Design review: a helical minibinder for an Enterococcus PTS subunit IIA

The starting design was a 90-residue minibinder that laid its helices 1 and 3 against a helical face of the PTS lactose/cellobiose transporter subunit IIA from an unclassified Enterococcus. All structures and binding outcomes here are computed predictions, and none comes from an experiment.

Target sequence, possibly one domain of the protein: MDKEVISEEQVIMGIIINGGDARSKAIKAIQKAKSSDFEIANELLKECKESLCKAHNVQTELIQEEIRRTDTVSYTHLDVYKRQIYL

Starting binder: DDDDDKADLKKALIDAWRALVEALKELVRAFAGSDDNDFVDKLETVADEFDEVDAEPVDGDDDDRELLRKAFKINEKMLKVLEDIAEEID

Backbone model:
Amino acid sequence: MDKEVISEEQVIMGIIINGGDARSKAIKAIQKAKSSDFEIANELLKECKESLCKAHNVQTELIQEEIRRTDTVSYTHLDVYKRQIYL
Amino acid sequence: DDDDDKADLKKALIDAWRALVEALKELVRAFAGSDDNDFVDKLETVADEFDEVDAEPVDGDDDDRELLRKAFKINEKMLKVLEDIAEEID
Repeated sequence: MDKEVISEEQVIMGIIINGGDARSKAIKAIQKAKSSDFEIANELLKECKESLCKAHNVQTELIQEEIRRTDTVSYTHLDVYKRQIYL
Repeated sequence: DDDDDKADLKKALIDAWRALVEALKELVRAFAGSDDNDFVDKLETVADEFDEVDAEPVDGDDDDRELLRKAFKINEKMLKVLEDIAEEID
């Protein structure tokens, strides 16, 4: 078993899933805002932002992995692992 | 191991981000109670940028990487707008 823990395809799918979760939260927030349930709508908006931030962080790692393509490591967050290994 | 599959997946990512932008525009309208809002205008600009990226011709792996980088920049703009929206209604 010499497959990576997470492949580029799996990373892209993870970004899509987190974006879809953010969209789901936004849709639920719309329903609550239309019902004048603004406290819950605001909480859902914060959850939407959190999902979007997760997707954004994964996108950033994909770009950094592309730059560092000299050796494949079977982990997400390759930059963090490389620093831990070589420190 | 088909490069067409990877290109389709990256296009699906851009389409998913466009769909999120449309949902966020509707959310702002629901909070504001009107169609005329600066945040909606900002989100329309983000959607236009995704449309521009989606319309660009794709010819090879370098173009796929460039599409992804452009989508990341546009996504960062979307995140900043969302942060500003959250601050406004908080």

On binder helix 1, L9, L13, W17, L20, L27 and F31 followed a largely nonpolar track from the target's I12 to its F38. On helix 3, L68, F72, M78, L79 and L82 covered the target from I63 back to L45, while N75 hydrogen-bonded to target H56 and Q59. Salt bridges lay around the edges. Each step applied one or more swaps to the incumbent, the best design up to that point.

Step 1. Against the starting design, L20M/M78R lost heavily on predicted affinity. Binder L20 had rested against target A22, R23 and L52, and M78 had met L52 from the other helix. The variant could not be placed reliably on the target. Arginine would bring a charge to this nonpolar junction, a plausible cause, though the two swaps were not separated.

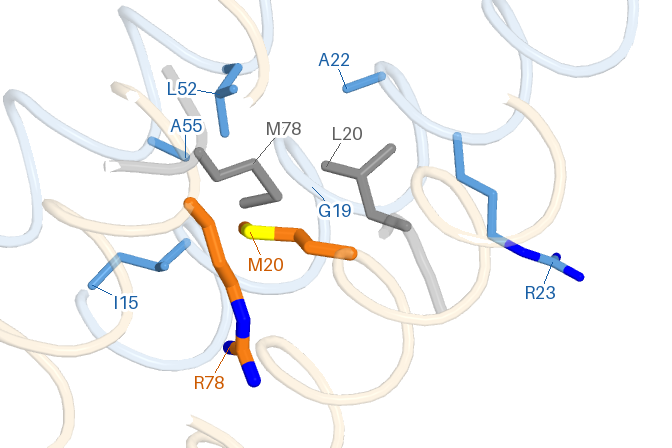
L20M/M78R laid onto the earlier pose near target A22, R23 and L52, with old side chains in gray, new ones in orange and target residues in blue. The close-ups each come from a single predicted structure, whose polar contacts are dashed; only those that persist from model to model count as bonds in the text.

Step 2. The model estimated that R69F/E83D left binding about the same. On helix 3, binder position 69 gave up a salt bridge to target E66 and only grazed I63, while the shorter D83 formed a salt bridge with target K49, where E83 had simply packed. The changes may have offset each other, or both may have mattered little. The incumbent stayed.

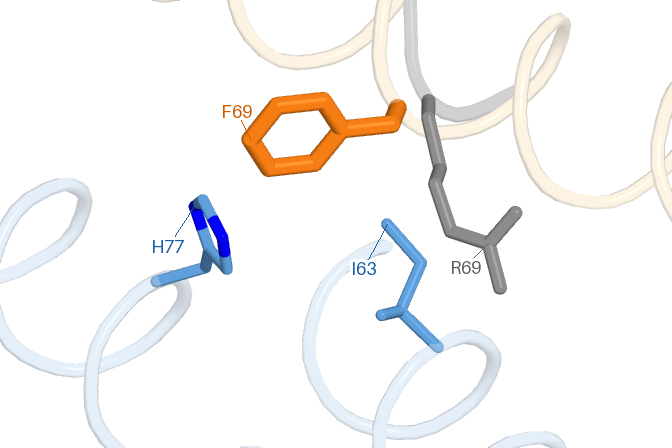
R69F near target I63 and H77, with the old binder laid onto the new pose.

Step 3. L9M/E83L likely lost to the incumbent on binding, and by a wide margin. Binder L9 had packed against target E9 and I12, and E83 against K49. No trustworthy pose emerged. Removing an acid beside a lysine could have hurt, as could a more flexible chain at position 9, but the old contacts did not explain so large a drop.

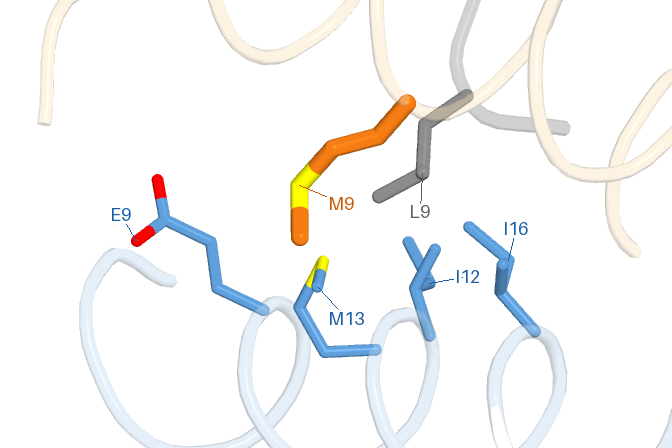
L9M beside target E9, I12, M13 and I16.

Step 4. For A86E, the computed verdict was neutral for binding. Near the end of helix 3, alanine had hardly reached target L45, whereas glutamate packed on it and formed a salt bridge with K49. Elsewhere, binder K6 lost its bridge to target E8 and K10 its contact with I12, perhaps cancelling the gain. The swap was not kept.

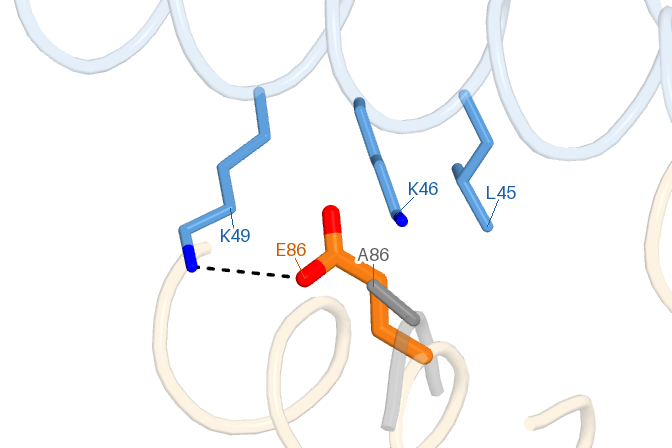
A86E beside target L45, K46 and K49.

Step 5. In this binder, L68Y/L82W was predicted to reduce binding. Both leucines sat on helix 3, L68 against target L62 and L82 against L45, C48 and K49. The variant had no dependable pose. Large aromatic rings may have crowded sites that suited leucine, although either swap could have been responsible.

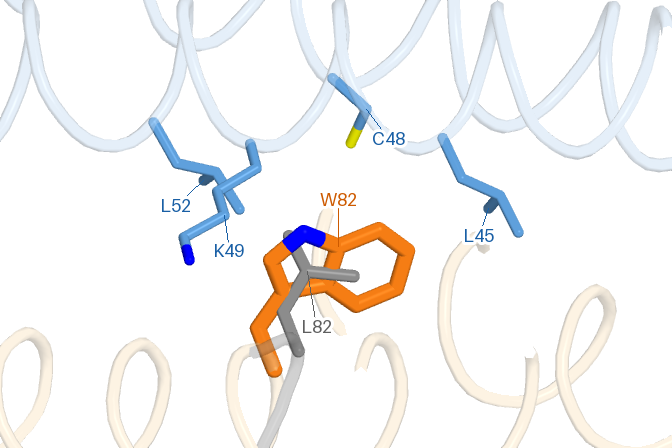
L82W beside target L45, C48, K49 and L52.

Step 6. Introducing M78H/L79E was expected to lower binding sharply. Binder M78 had lain against target L52, and L79 against L52, C53 and H56. The model found no convincing placement for the variant. Polar and charged groups probably pay to shed water here with little in return. As in step 1, the drop accompanied a more polar residue at 78, but that position never changed alone.

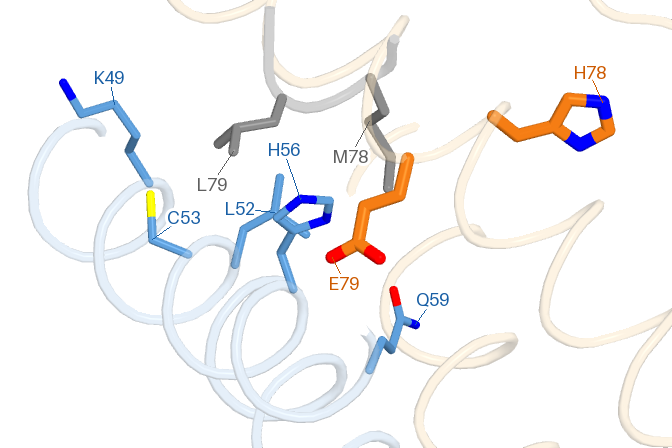
M78H/L79E laid onto the earlier pose near target L52, C53 and H56.

Step 7. Against the incumbent, the K10L/F72A variant won on predicted affinity. Binder L10 kept the contact with target I12 but lost the lysine's salt bridge to E8. F72 had spanned target Q59, L62 and I63, while alanine touched only Q59.

Nearby, binder W17 gained a hydrogen bond to Q59 as N75 lost one, L68 reached I63, and K6 paired with target E66. Removing the ring may have let the helices settle differently, and leucine suits a nonpolar neighbor like I12, but neither swap was isolated. Both were carried forward.

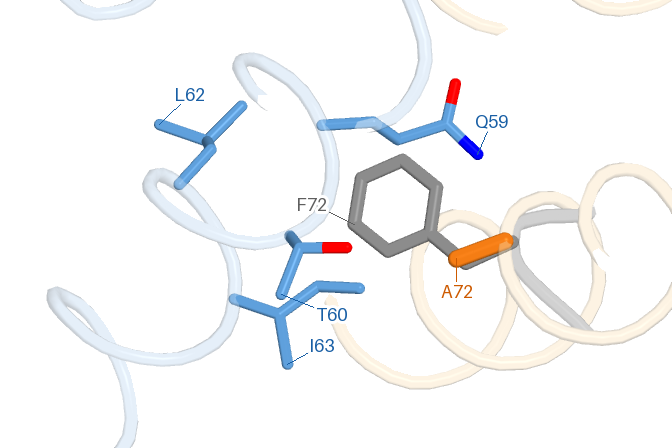
F72A beside target Q59, L62 and I63.

Step 8. By the model's estimate, L82I made little difference to binding. Binder L82 had packed on target L45, C48 and K49, and isoleucine retained only K49. The site seemed to tolerate a differently branched aliphatic chain of the same size. The incumbent was unchanged.

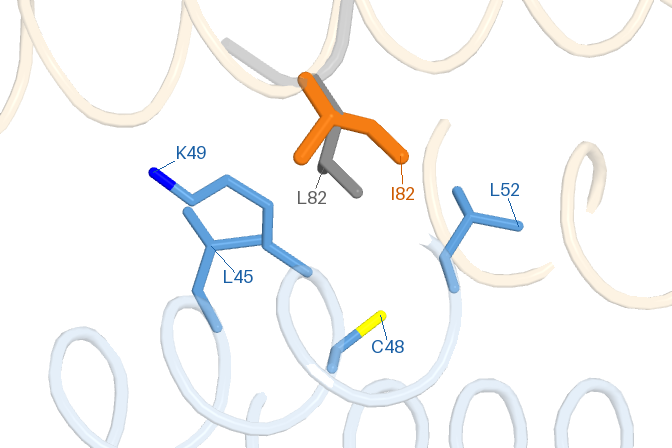
L82I beside target L45, C48, K49 and L52.

Step 9. A86E, now on the K10L/F72A background, likely beat the incumbent on binding. Where alanine had just brushed target L45, glutamate lay along L45 and K49 and formed a salt bridge with the lysine. Binder K6 lost its bridge to target E66. The local gain resembled that in step 4, so the swap's value apparently depended on the rest of the interface. It was kept.

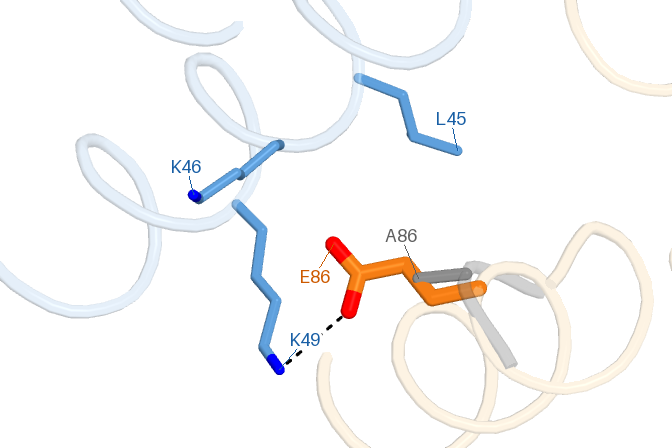
A86E on the newer background, beside target L45, K46 and K49.

Step 10. N75T/L82I was computed to be stabilizing for binding. In mid-helix 3, binder N75 had hydrogen-bonded to target H56, and T75 bonded to both H56 and Q59. I82 kept leucine's contacts with target L45 and K49. Binder W17 gained packing on Q59, while A72 and E76 lost theirs on Q59 and H56, respectively.

Since L82I alone had tied, threonine's compact hydroxyl-bearing chain was the likelier contributor, though that tie came on an earlier background. Both swaps joined the incumbent.

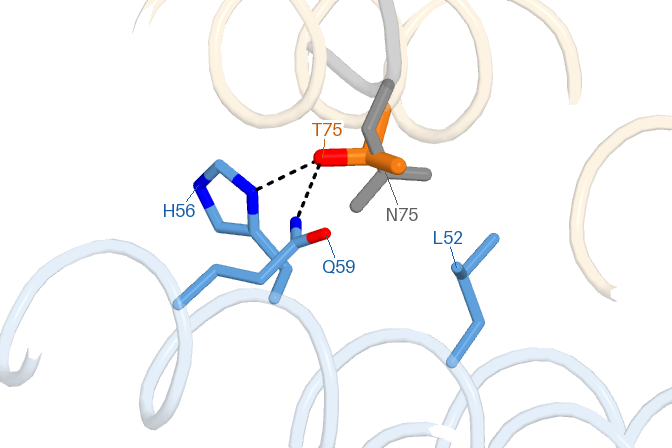
N75T beside target L52, H56 and Q59.

Step 11. In this binder, A16T/D59G/I89M boosted predicted binding. On helix 1, A16 had scarcely touched target I16, whereas threonine packed on G19, whose lack of a side chain leaves room for a neighbor. Binder position 59, in a loop, made no lasting target contact in either form, and M89 met target N42 as isoleucine had. Binder F31 also gained target A33. Closer packing may have helped, but the credit could not be divided. All three swaps were kept.

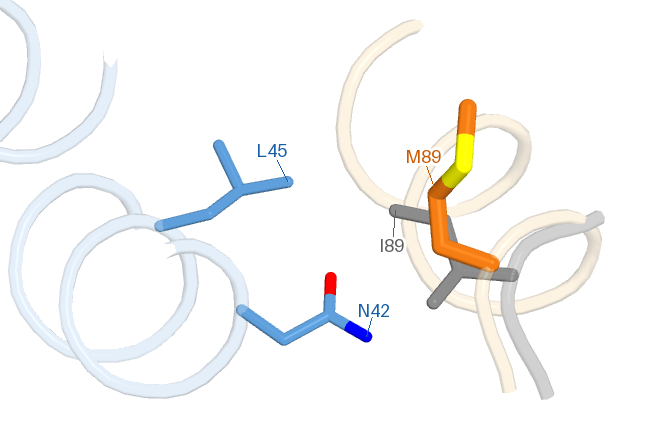
I89M beside target N42 and L45.

Step 12. Introducing A32P was expected to leave binding roughly intact. At the end of helix 1, alanine had made no steady target contact. Proline packed on target F38, and binder E26 regained a salt bridge to target K34. A helix end can often accommodate proline, but the added contacts brought no clear advantage and the swap was dropped.

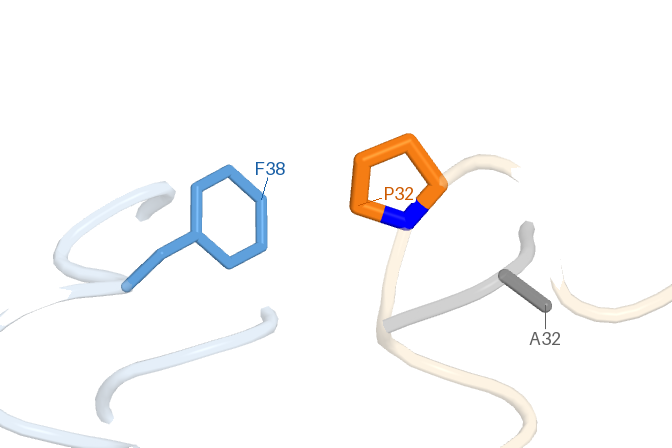
A32P beside target F38.

Step 13. The A30N/E76S variant tied with the incumbent on predicted affinity. Binder A30 had lightly touched target I30, A33, K34 and F38, and asparagine packed on K34. Shortening binder E76 to serine left only a faint contact with target H56. A small gain may have balanced a small loss, and neither swap was kept.

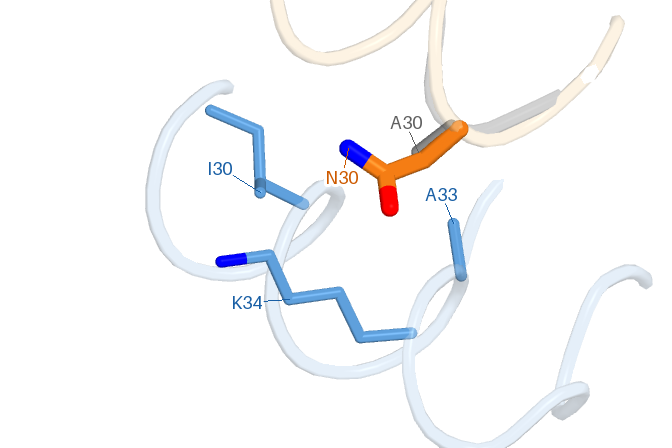
A30N beside target I30, A33 and K34.

Step 14. The model estimated that A19G/E83D did not appreciably change binding. Glycine at binder position 19 gave up most of alanine's contact with target R23. D83 formed a salt bridge with target K49, which E83 now hardly reached. As in step 2, that bridge came with no net gain, so the incumbent stood.

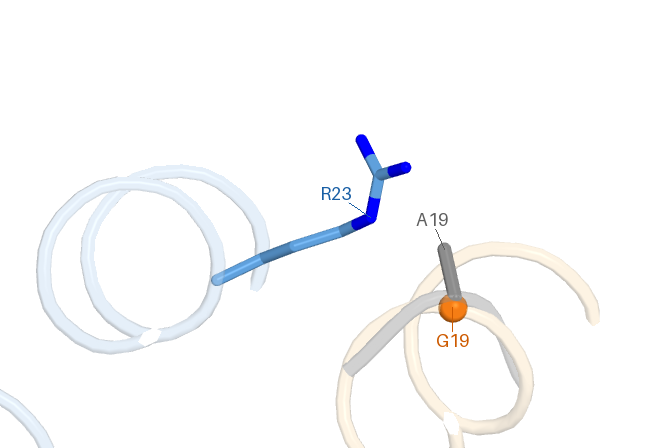
A19G beside target R23.

Step 15. D2A likely tied with the incumbent on binding. At the start of helix 1, aspartate had no stable target contact, and alanine merely skimmed target E9. The position seemed too peripheral to matter much, and the swap was set aside.

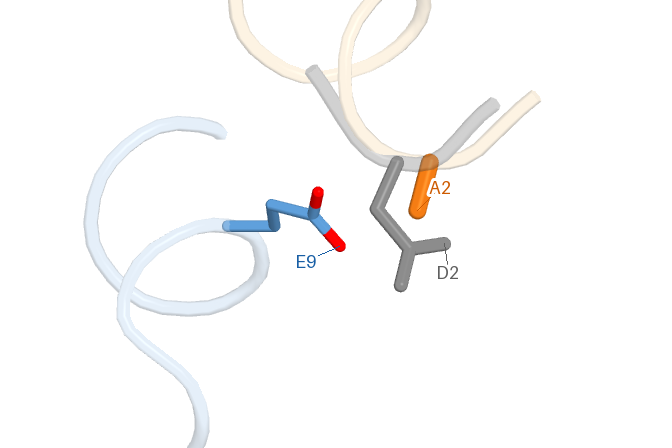
D2A near target E9.

Step 16. For L9I, the predicted effect on binding was neutral. Isoleucine kept leucine's contacts with target E9 and M13 and added I12. Binder L13 gained target I12 and W17 gained I15, while K6 lost I12. This looked like a reshuffling of similar packing, and leucine stayed.

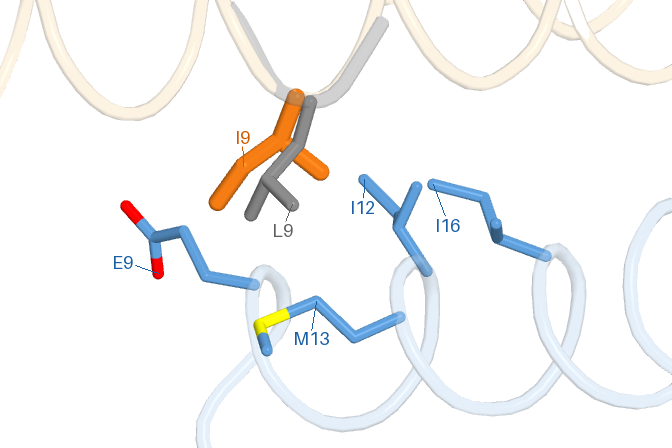
L9I beside target E9, I12, M13 and I16.

Step 17. In the model, D5R/S34P did not noticeably alter binding. Binder D5 had made no steady target contact, whereas arginine packed on target E9 and formed a salt bridge with it. Binder D2 also came near E9, a like charge that may have offset the gain. Loop position 34 stayed clear of the target. Neither swap was adopted.

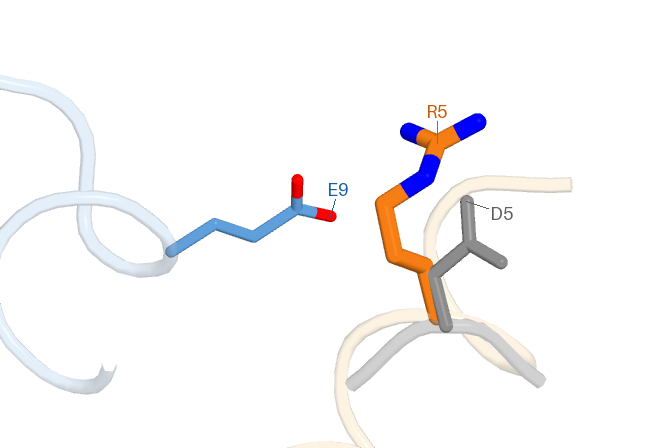
D5R beside target E9.

Step 18. Introducing F31V/A32P was predicted to leave binding about where it was. Binder F31 had covered target A33, F38 and A41, but valine only grazed A33 and F38. P32 again packed on F38, while binder E86 gained target K46 and M89 gained A41. A32P alone had tied, so the ring appeared dispensable in this setting, perhaps because those contacts compensated. The incumbent remained.

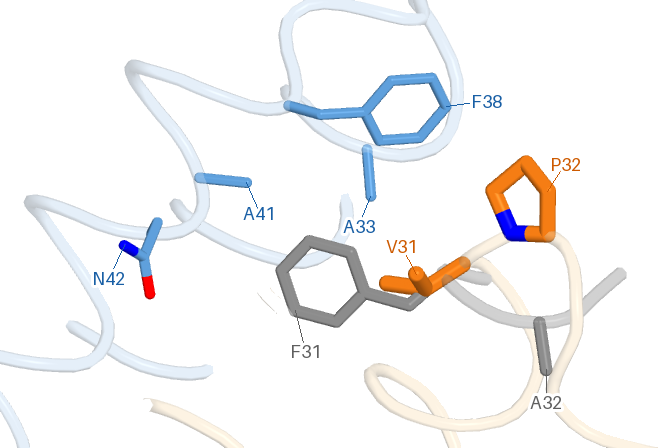
F31V/A32P beside target A33, F38, A41 and N42.

The best design overall was the one from step 11, carrying K10L/A16T/D59G/F72A/N75T/L82I/A86E/I89M. Its predicted binding was far better than that of the starting design, and its interface was modelled with confidence.

Final binder: DDDDDKADLLKALIDTWRALVEALKELVRAFAGSDDNDFVDKLETVADEFDEVDAEPVGGDDDDRELLRKAAKITEKMLKVIEDIEEEMD

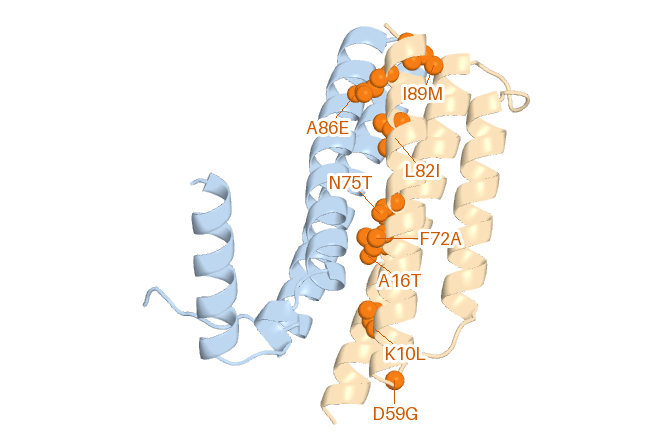
The final complex, with the target in pale blue, the binder in pale orange and side chains that differ from the start as orange spheres.

For this target, the predictions favored a nonpolar core centered on target L52, met by binder W17, L20, M78 and L79. Binder L9, L10, L13 and L27 extended the packing from target I12 to L45, and L68 covered L62 and I63. Around target H56 and Q59, they favored small residues with hydrogen bonding: alanine at binder 72, whose backbone bonded to H56, and threonine at 75, with W17 also bonding to Q59. Target L45 and K49 were best met by leucine or isoleucine at 82 and, once K10L/F72A was present, glutamate at 86. T16, G59 and M89 were favored only as a group.

The predictions disfavored variants with polar or charged residues at 78 and 79, large aromatics at 68 and 82, or the L9M/E83L combination, although each of these warnings rested on paired swaps. Extra contacts at the ends of helix 1 brought no clear predicted benefit.